Target, an acyl-CoA thioester hydrolase from Pseudomonadota: MPQAPNWDRPAPFTMDFSVNSSHIDGIGHVNNAVYVDWCQQAGWSHSLALDLNLEDYRRLDAAMVIRRADYDYILSAYVGQECVMGTWLTASDGKLIMERQFQLQRKIDGKTLLRATWQLVSVRMSNGKPRRMPPEFIHRYGQAVVSTPQQF

Starting binder, a nanobody numbered sequentially along its chain: QVQLQESGGGLVQAGGSLRLSCATSTHNLDLYIMAWFRQAPGKEREFVAVLFSNGIVKDYANSVKNRFTISRDNAKNTVYLQMNSLKPEDTAVYYCAAQRSGKAPFFFLQFDNWGQGTQVTVSS

Structure prediction before any mutation:
């Protein structure tokens, strides 16, 4: 029986993926590069849902780009399996740096297949150099941040 | 890498509709991010629409939102642009573009493969 996803954090942005034969490595399970691609699609889709698209990045001369990515490959996936990627913005300094987390789950058994973390930096699209987040990034991305629990 | 051929362009009156097709040489569209761009005479090529490799996630230029729809048919290895409520400002050469999924940074979609283009002319 399919299980409801058991997300590491509340309120993920979610995106569904199906495993087909084009995703399979020579050893019969999903190529790890496919999981990386799914993270990138989910991150892009989340920005679209926050009303930031390619035209906005070009107009603002700004984008959030990966500076560091960590991928933890936990379980393999196979042809015919259905998966759901959850993603959260987990931190923003409102200036230069954001963090994003991912959790990929298999729908049939609710098992986590991958966890990933990105450190993102605000850059000028015209030259790739770091730049302060424009106010629109601070507003749009900031409203989506799912912070760690408050500490006293 | 992947070869792309557009078709379906032509002359249409304002308010009309047209469907562009992009035949691809790939046997698996799930490996590609697909897009449409356009270029009017004397202007820079501009983004129109993108369809991500899962065939579900889409984005559009603001000028065409709610009028244009990108889609695909995996069985035919073909990508479409349905253009409704056409305006004279939509007159341009329309190009299909492809990027191998997982290759481009998510903030810069840099397409390496382009079709030759198809002319769309919208008369008033």
């Amino acid at each position: 029986m399919p299980q409801a996803p058991n997300w590491d954090r509340p309120a993920p942005f979610t995106m569904d993926f199906s495993v087909n034969s084009s995703h399979i490595d020579g050893i019969g399970h999903v190529n790890n590069a496919v999981y990386v691609d799914w993270c990138q699609q989910a991150g892009w889709s989340h920005s679209l849902a926050l009303d930031l698209n390619l035209e906005d990045y070009r107009r603002l001369d700004a984008a959030m780009v990966i500076r560091r990515a960590d991928y933890d490959y936990i379980l393999s996936a196979y042809v015919g399996q259905e998966c759901v990627m959850g993603t959260w913005l987990t931190a923003s300094d409102g200036k230069l740096i954001m963090e994003r987390q991912f959790q990929l789950q298999r729908k049939i058994d609710g098992k986590t297949l991958l966890r990933a973390t990105w450190q993102l930096v605000s850059v000028r699209m015209s030259n790739g150099k770091p730049r302060r987040m424009p106010p629109e990034f601070i507003h749009r991305y900031g409203q989506a941040v799912v912070s760690t629990p408050q500490q006293f | 890498q992947v070869q792309l051929q557009e078709s379906g362009g032509g002359l249409v009156q304002a308010g009309g509709s047209l469907r562009l097709s992009c035949a691809t040489s790939t046997h698996n569209l799930d490996l590609y991010i697909m897009a449409w761009f356009r270029q009017a005479p004397g202007k820079e090529r501009e983004f129109v629409a993108v369809l991500f490799s899962n065939g579900i996630v889409k984005d559009y230029a603001n000028s065409v939102k709610n009028r244009f729809t990108i889609s695909r048919d995996n069985a035919k290895n073909t990508v479409y642009l349905q253009m409704n409520s056409l305006k004279p400002e939509d007159t341009a050469v329309y190009y299909c573009a492809a990027q191998r999924s997982g290759k481009a940074p998510f903030f810069f979609l840099q397409f390496d493969n382009w079709g030759q283009g198809t002319q769309v002319t919208v008369s008033s």

The site is largely helical, with adjoining strands and loops. The binder's CDR1 meets target N20 and S22, while CDR2 lies against target M15, Q41, W44 and L48. CDR3 reaches from target D37 and Q40 to a nonpolar patch of W44, A63, V65 and M125, and the framework touches target L54 and E55. All structures and binding effects here are computed and await experimental confirmation.

## Variant 1: N54->L

In simulations, the N54->L variant is predicted to bind less favorably than the current lead, the starting design. In CDR2, binder N54 only grazes target M15, D16 and Q41, whereas leucine packs against F17, H23, W38 and Q41. Hydrogen bonds shift elsewhere, and CDR1 loses its bond to target N20 and some packing on S22, which may offset the gain.

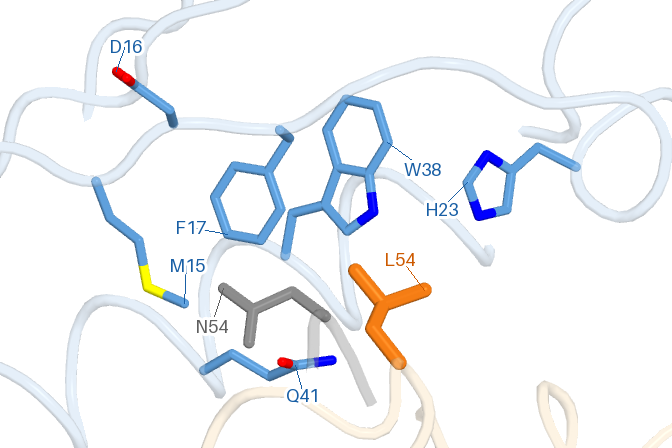
N54->L near target F17, H23, W38 and Q41, with the old side chain gray, the new one orange and target residues blue. Dashes in these pictures mark polar contacts in a single prediction; the text follows the consensus of the predictions, so the two can differ.

## Variant 2: F52->L + D59->V

With F52->L + D59->V applied, predicted binding is greatly reduced. These CDR2 residues originally rest on target Q41 and W44 (F52) and L48 (D59). The variant has no reliable pose, so neither edit can be singled out.

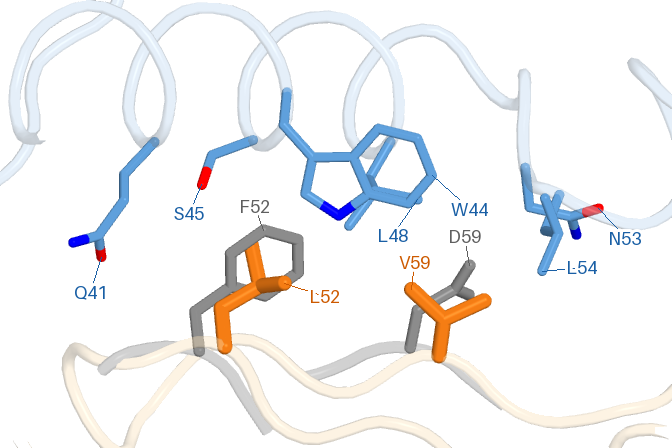
F52->L + D59->V near target Q41, W44 and L48.

## Variant 3: S101->A + G102->R

The S101->A + G102->R variant underperforms the current lead in modelled binding. In CDR3, serine's packing on target D37 fades to a light touch with alanine. Arginine reaches target A33, but the glycine's backbone hydrogen bond to D37 disappears. That loss may matter, although both edits act together.

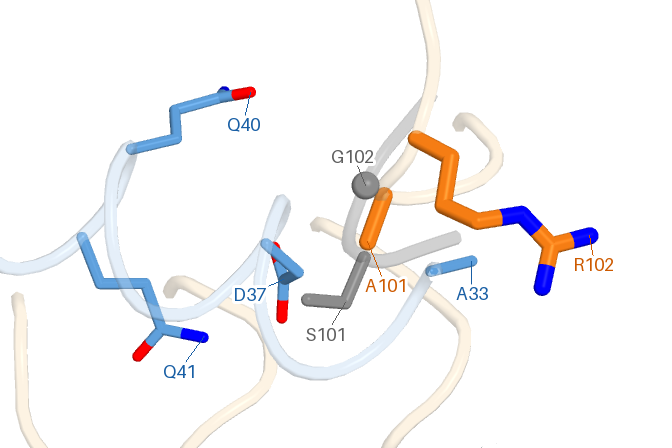
S101->A + G102->R near target A33, D37 and Q40.

## Variant 4: D59->N

If you make D59->N, computed binding goes down. The aspartate lies against target L48, and the asparagine variant cannot be placed with confidence. Since the swap keeps the size but removes the charge, the carboxylate itself seems useful.

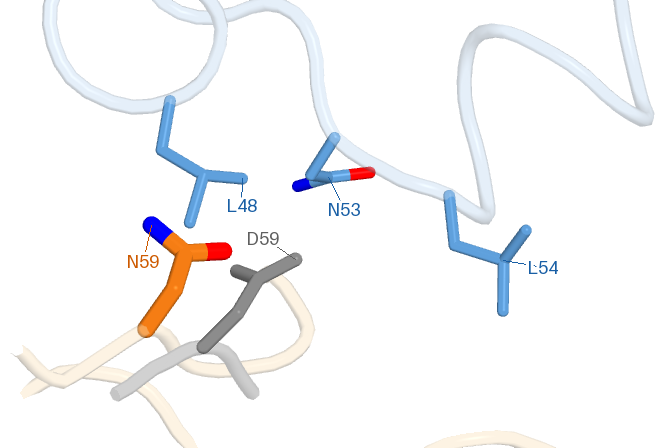
D59->N near target L48, N53 and L54.

## Variant 5: S53->I + K58->I

S53->I + K58->I marks a steep predicted regression from the current lead. In CDR2, binder S53 hydrogen-bonds to target Q41, while K58 just brushes L48. No dependable pose emerges. Isoleucine cannot replace the serine hydroxyl, a plausible but unisolated cause.

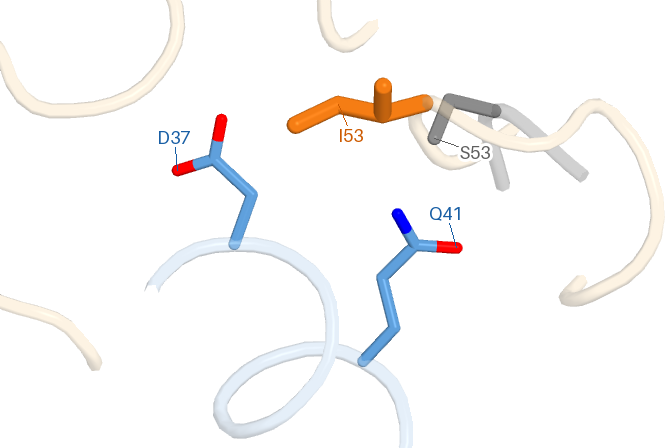
S53->I near target D37 and Q41.

## Variant 6: N54->P + F107->M

The model suggests that N54->P + F107->M leaves affinity lower than before. Binder N54 makes only glancing contact, whereas F107 in CDR3 packs on target A63 and V65. Proline restricts the backbone and methionine gives up a rigid ring, but the uncertain pose cannot show which matters.

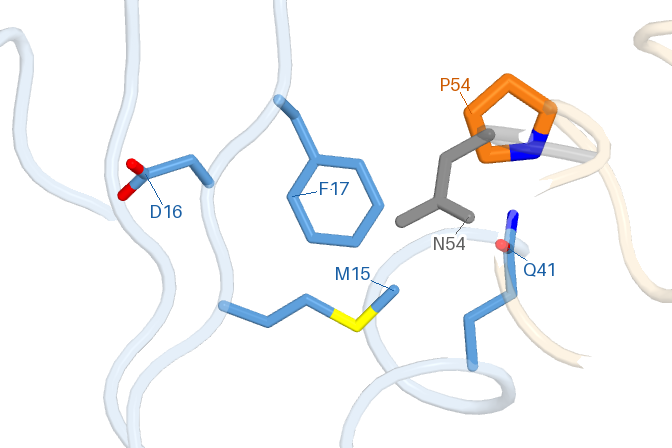
N54->P near target M15, D16, F17 and Q41.

## Variant 7: F52->N

In simulations, the F52->N variant is expected to bind about as favorably as the current lead. Asparagine keeps the packing on target Q41 and W44, so the ring appears dispensable. Binder D59 gains hydrogen bonds to target N53 and the L54 backbone, while binder N28 loses its packing on S22. The edit is not retained.

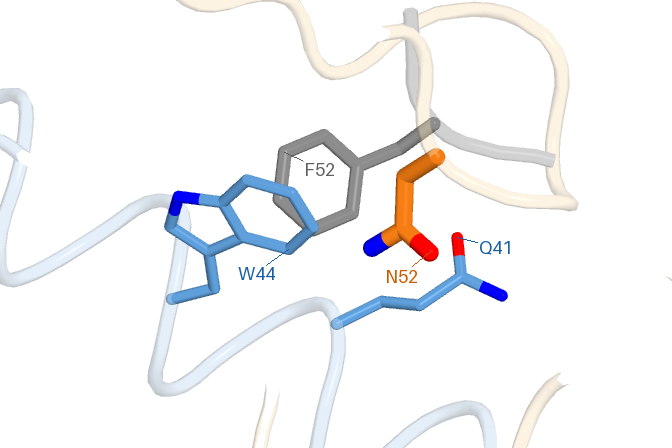
F52->N beside target Q41 and W44.

## Variant 8: N28->D + F106->Y

With N28->D + F106->Y applied, predicted binding is maintained. In CDR1, aspartate preserves both the hydrogen bond and the packing with target S22. In CDR3, phenylalanine's contact with target W44 goes, and tyrosine finds no steady partner. The edits may be individually harmless or may cancel, and neither is adopted here.

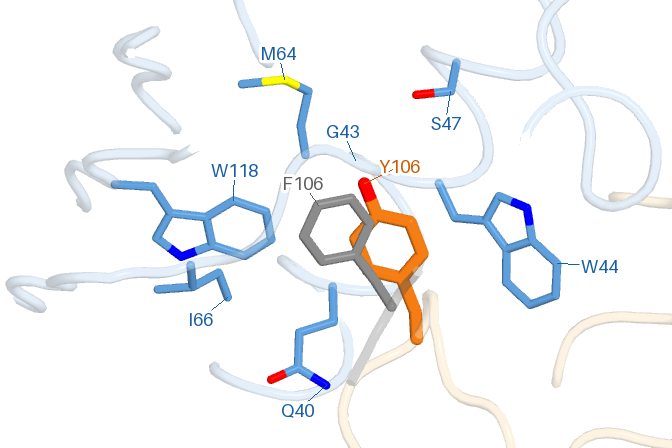
F106->Y near target Q40, W44 and M64.

## Variant 9: S53->D

The S53->D variant falls far short of the current lead in predicted binding. The serine hydrogen-bonds to target Q41, while the aspartate variant lacks a trustworthy pose. A carboxylate could be repelled by nearby target D37. Together with the isoleucine result, this suggests a need for a small, neutral hydrogen-bonding group.

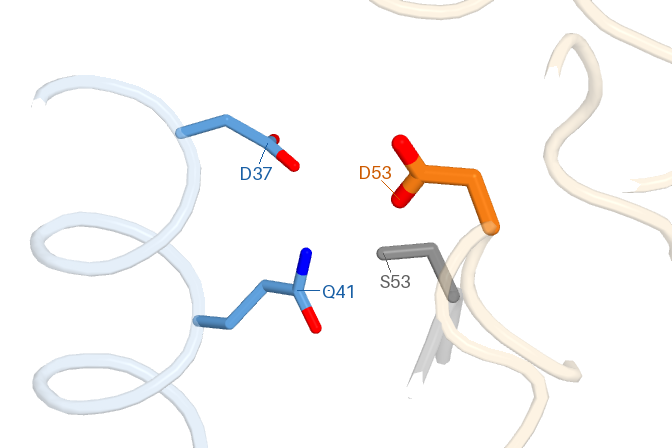
S53->D near target D37 and Q41.

## Variant 10: D59->I + F106->W

If you make D59->I + F106->W, computed binding drops sharply. The original residues lie on target L48 and W44, respectively, and the new complex is too uncertain to read. Tryptophan may be too bulky, but every replacement of binder D59 so far has also accompanied a decline.

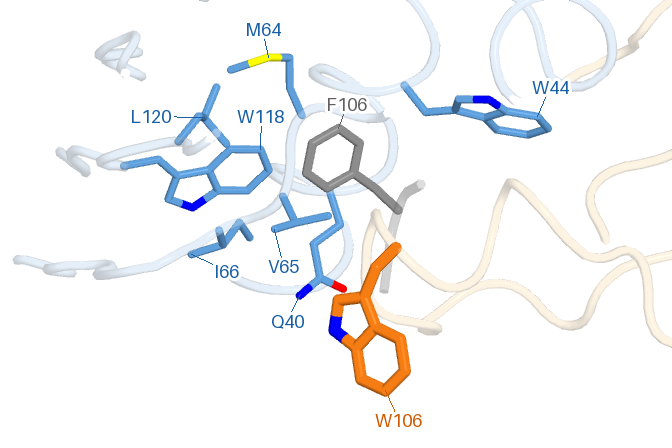
F106->W near target W44, M64, V65 and W118.

## Variant 11: N28->D + S101->A

N28->D + S101->A registers as a predicted improvement and becomes the current lead. Binder D28 still packs on target S22, though without the hydrogen bond, and A101 stays on D37. Elsewhere, binder N54 packs on and hydrogen-bonds to target Q41, and D59 bonds to the backbone of target L54. The benefit may therefore be indirect, and neither edit can claim it alone.

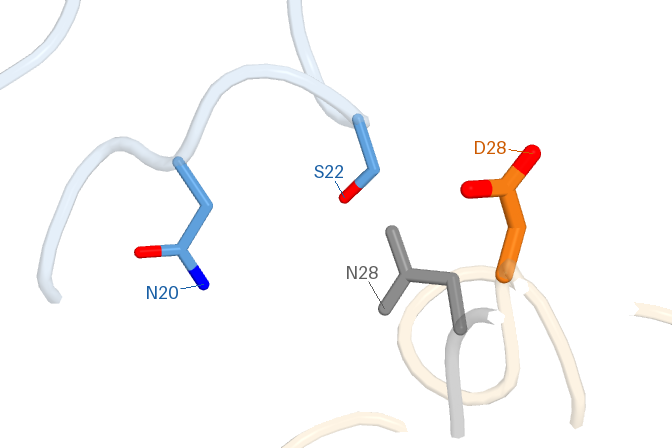
N28->D beside target N20 and S22.

## Variant 12: G102->K + F107->N

The model suggests that G102->K + F107->N leaves affinity much lower than before. In the current lead, G102 skims target A33, V36, D37 and Q40, and F107 packs on V65. The variant has no settled pose. Lysine may crowd the helix, and asparagine is a poor match for a nonpolar strand surface, so either could be responsible.

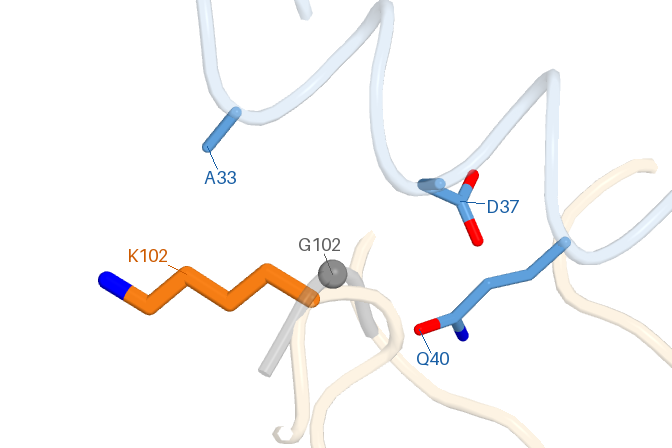
G102->K near target A33, D37 and Q40.

## Variant 13: V57->L

In simulations, the V57->L variant is predicted to bind more favorably than the current lead, which it replaces. In CDR2, valine rests on target M15, while the longer leucine reaches Q41 and S45. Binder F107 also gains packing on target Y57, A63 and M64. The extra reach probably seats the nanobody more snugly.

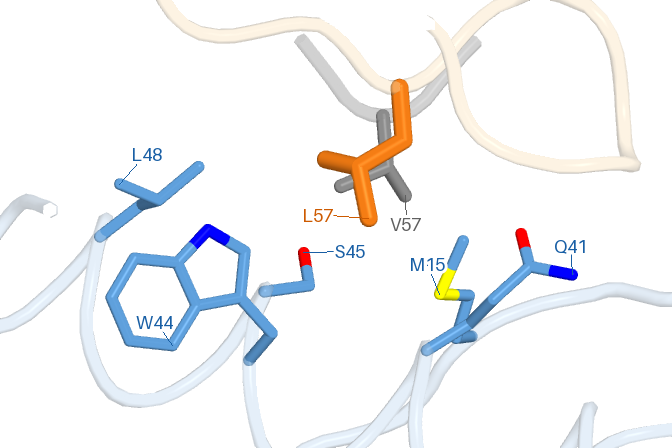
V57->L near target M15, Q41 and S45.

## Variant 14: D30->T

With D30->T applied, predicted binding is severely reduced. In CDR1, aspartate hydrogen-bonds to target N20 and S22, whereas threonine keeps only the S22 bond. Binder F107 also loses target Y57, A63 and M64, though binder N62 gains a backbone bond to E55. The carboxylate's bridge across this target loop may help orient the whole binder.

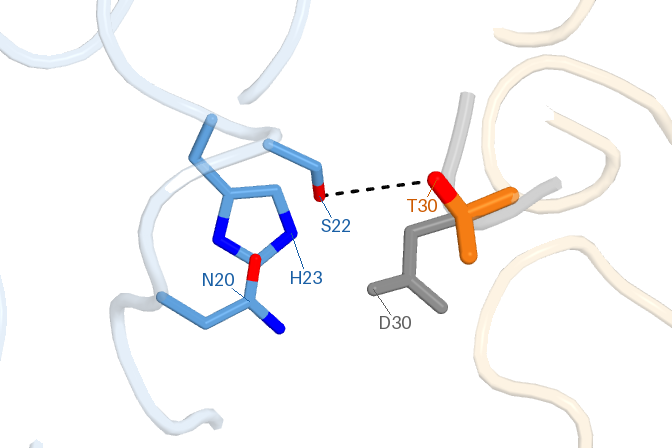
D30->T near target N20, S22 and H23.

## Variant 15: A104->K

The A104->K variant outperforms the current lead in modelled binding and is carried forward. Both side chains at this CDR3 position scarcely touch target Q40, so direct contact does not explain the gain. Nearby, binder F107 trades target M64 for W44, and L109 picks up target L54 and R58, suggesting that the loop settles differently.

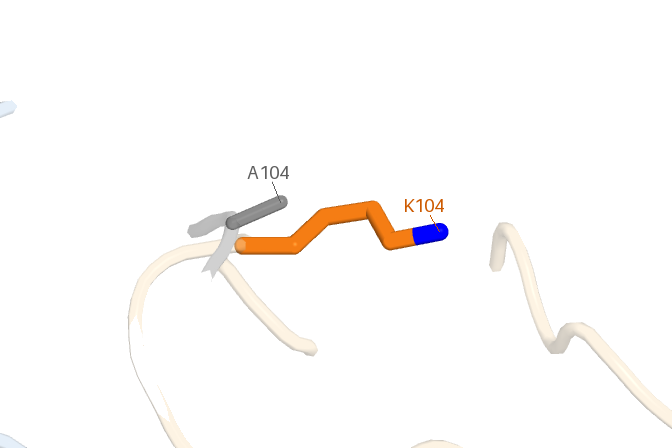
A104->K, with no target residue close enough to be drawn.

## Variant 16: D28->K + F52->Y

If you make D28->K + F52->Y, computed binding goes down. Lysine still packs on target S22, and tyrosine keeps Q41 and W44 while adding a hydrogen bond to W44. These contacts do not account for the decline, and the charge reversal cannot be separated from the added hydroxyl.

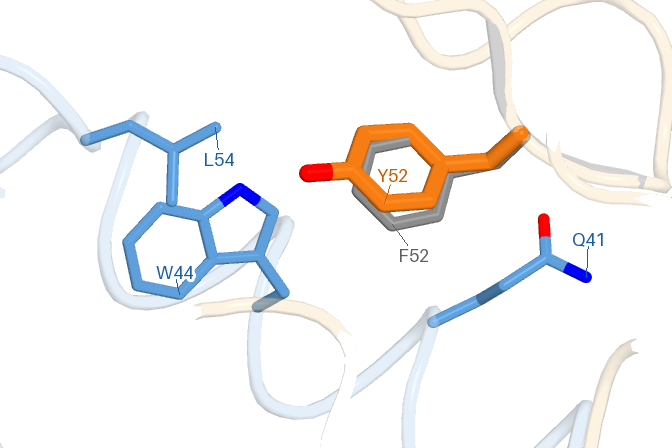
F52->Y near target Q41, W44 and L54.

## What the target asks of a binder

The best design is variant 15, carrying N28->D + V57->L + S101->A + A104->K, with a confidently modelled interface and far better predicted binding than the start.

Final sequence: QVQLQESGGGLVQAGGSLRLSCATSTHDLDLYIMAWFRQAPGKEREFVAVLFSNGILKDYANSVKNRFTISRDNAKNTVYLQMNSLKPEDTAVYYCAAQRAGKKPFFFLQFDNWGQGTQVTVSS

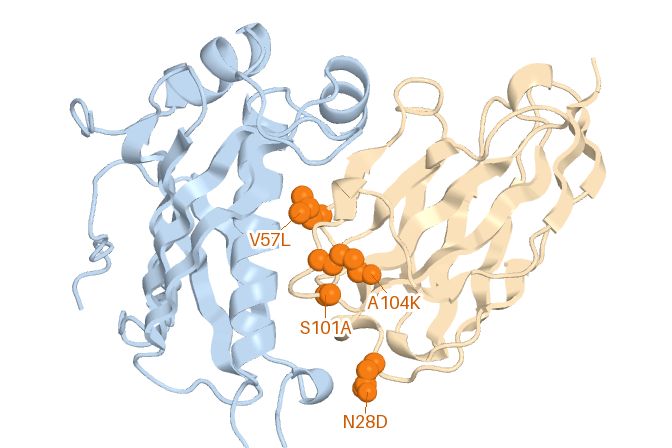
The final complex, with the target pale blue, the binder pale orange and the side chains that differ from the start as orange spheres.

The predictions favor precise polar partners for the target's hydrogen-bonding groups. Binder D30 bridges target N20 and S22, S53 bonds to D37 and Q41, N54 engages Q41, and D59 meets the L54 backbone. Every variant that replaces one of these is predicted to bind less well, even with a change as mild as D59->N.

Nonpolar packing supplies much of the rest. Leucine suits binder position 57, against target M15, Q41 and S45. Binder F106, F107, F108 and L109 cover target W44, L54, Y57, R58, A63, V65 and M125, and the predictions favor keeping them hydrophobic, although none is edited alone. Position 52 tolerates asparagine. D28 and A101 are favored as a pair, and K104 apparently helps indirectly.

The predictions disfavor a shorter or nonpolar substitute for those polar anchors, a negative charge at binder position 53 and, on evidence from paired edits only, a long basic side chain in place of binder G102.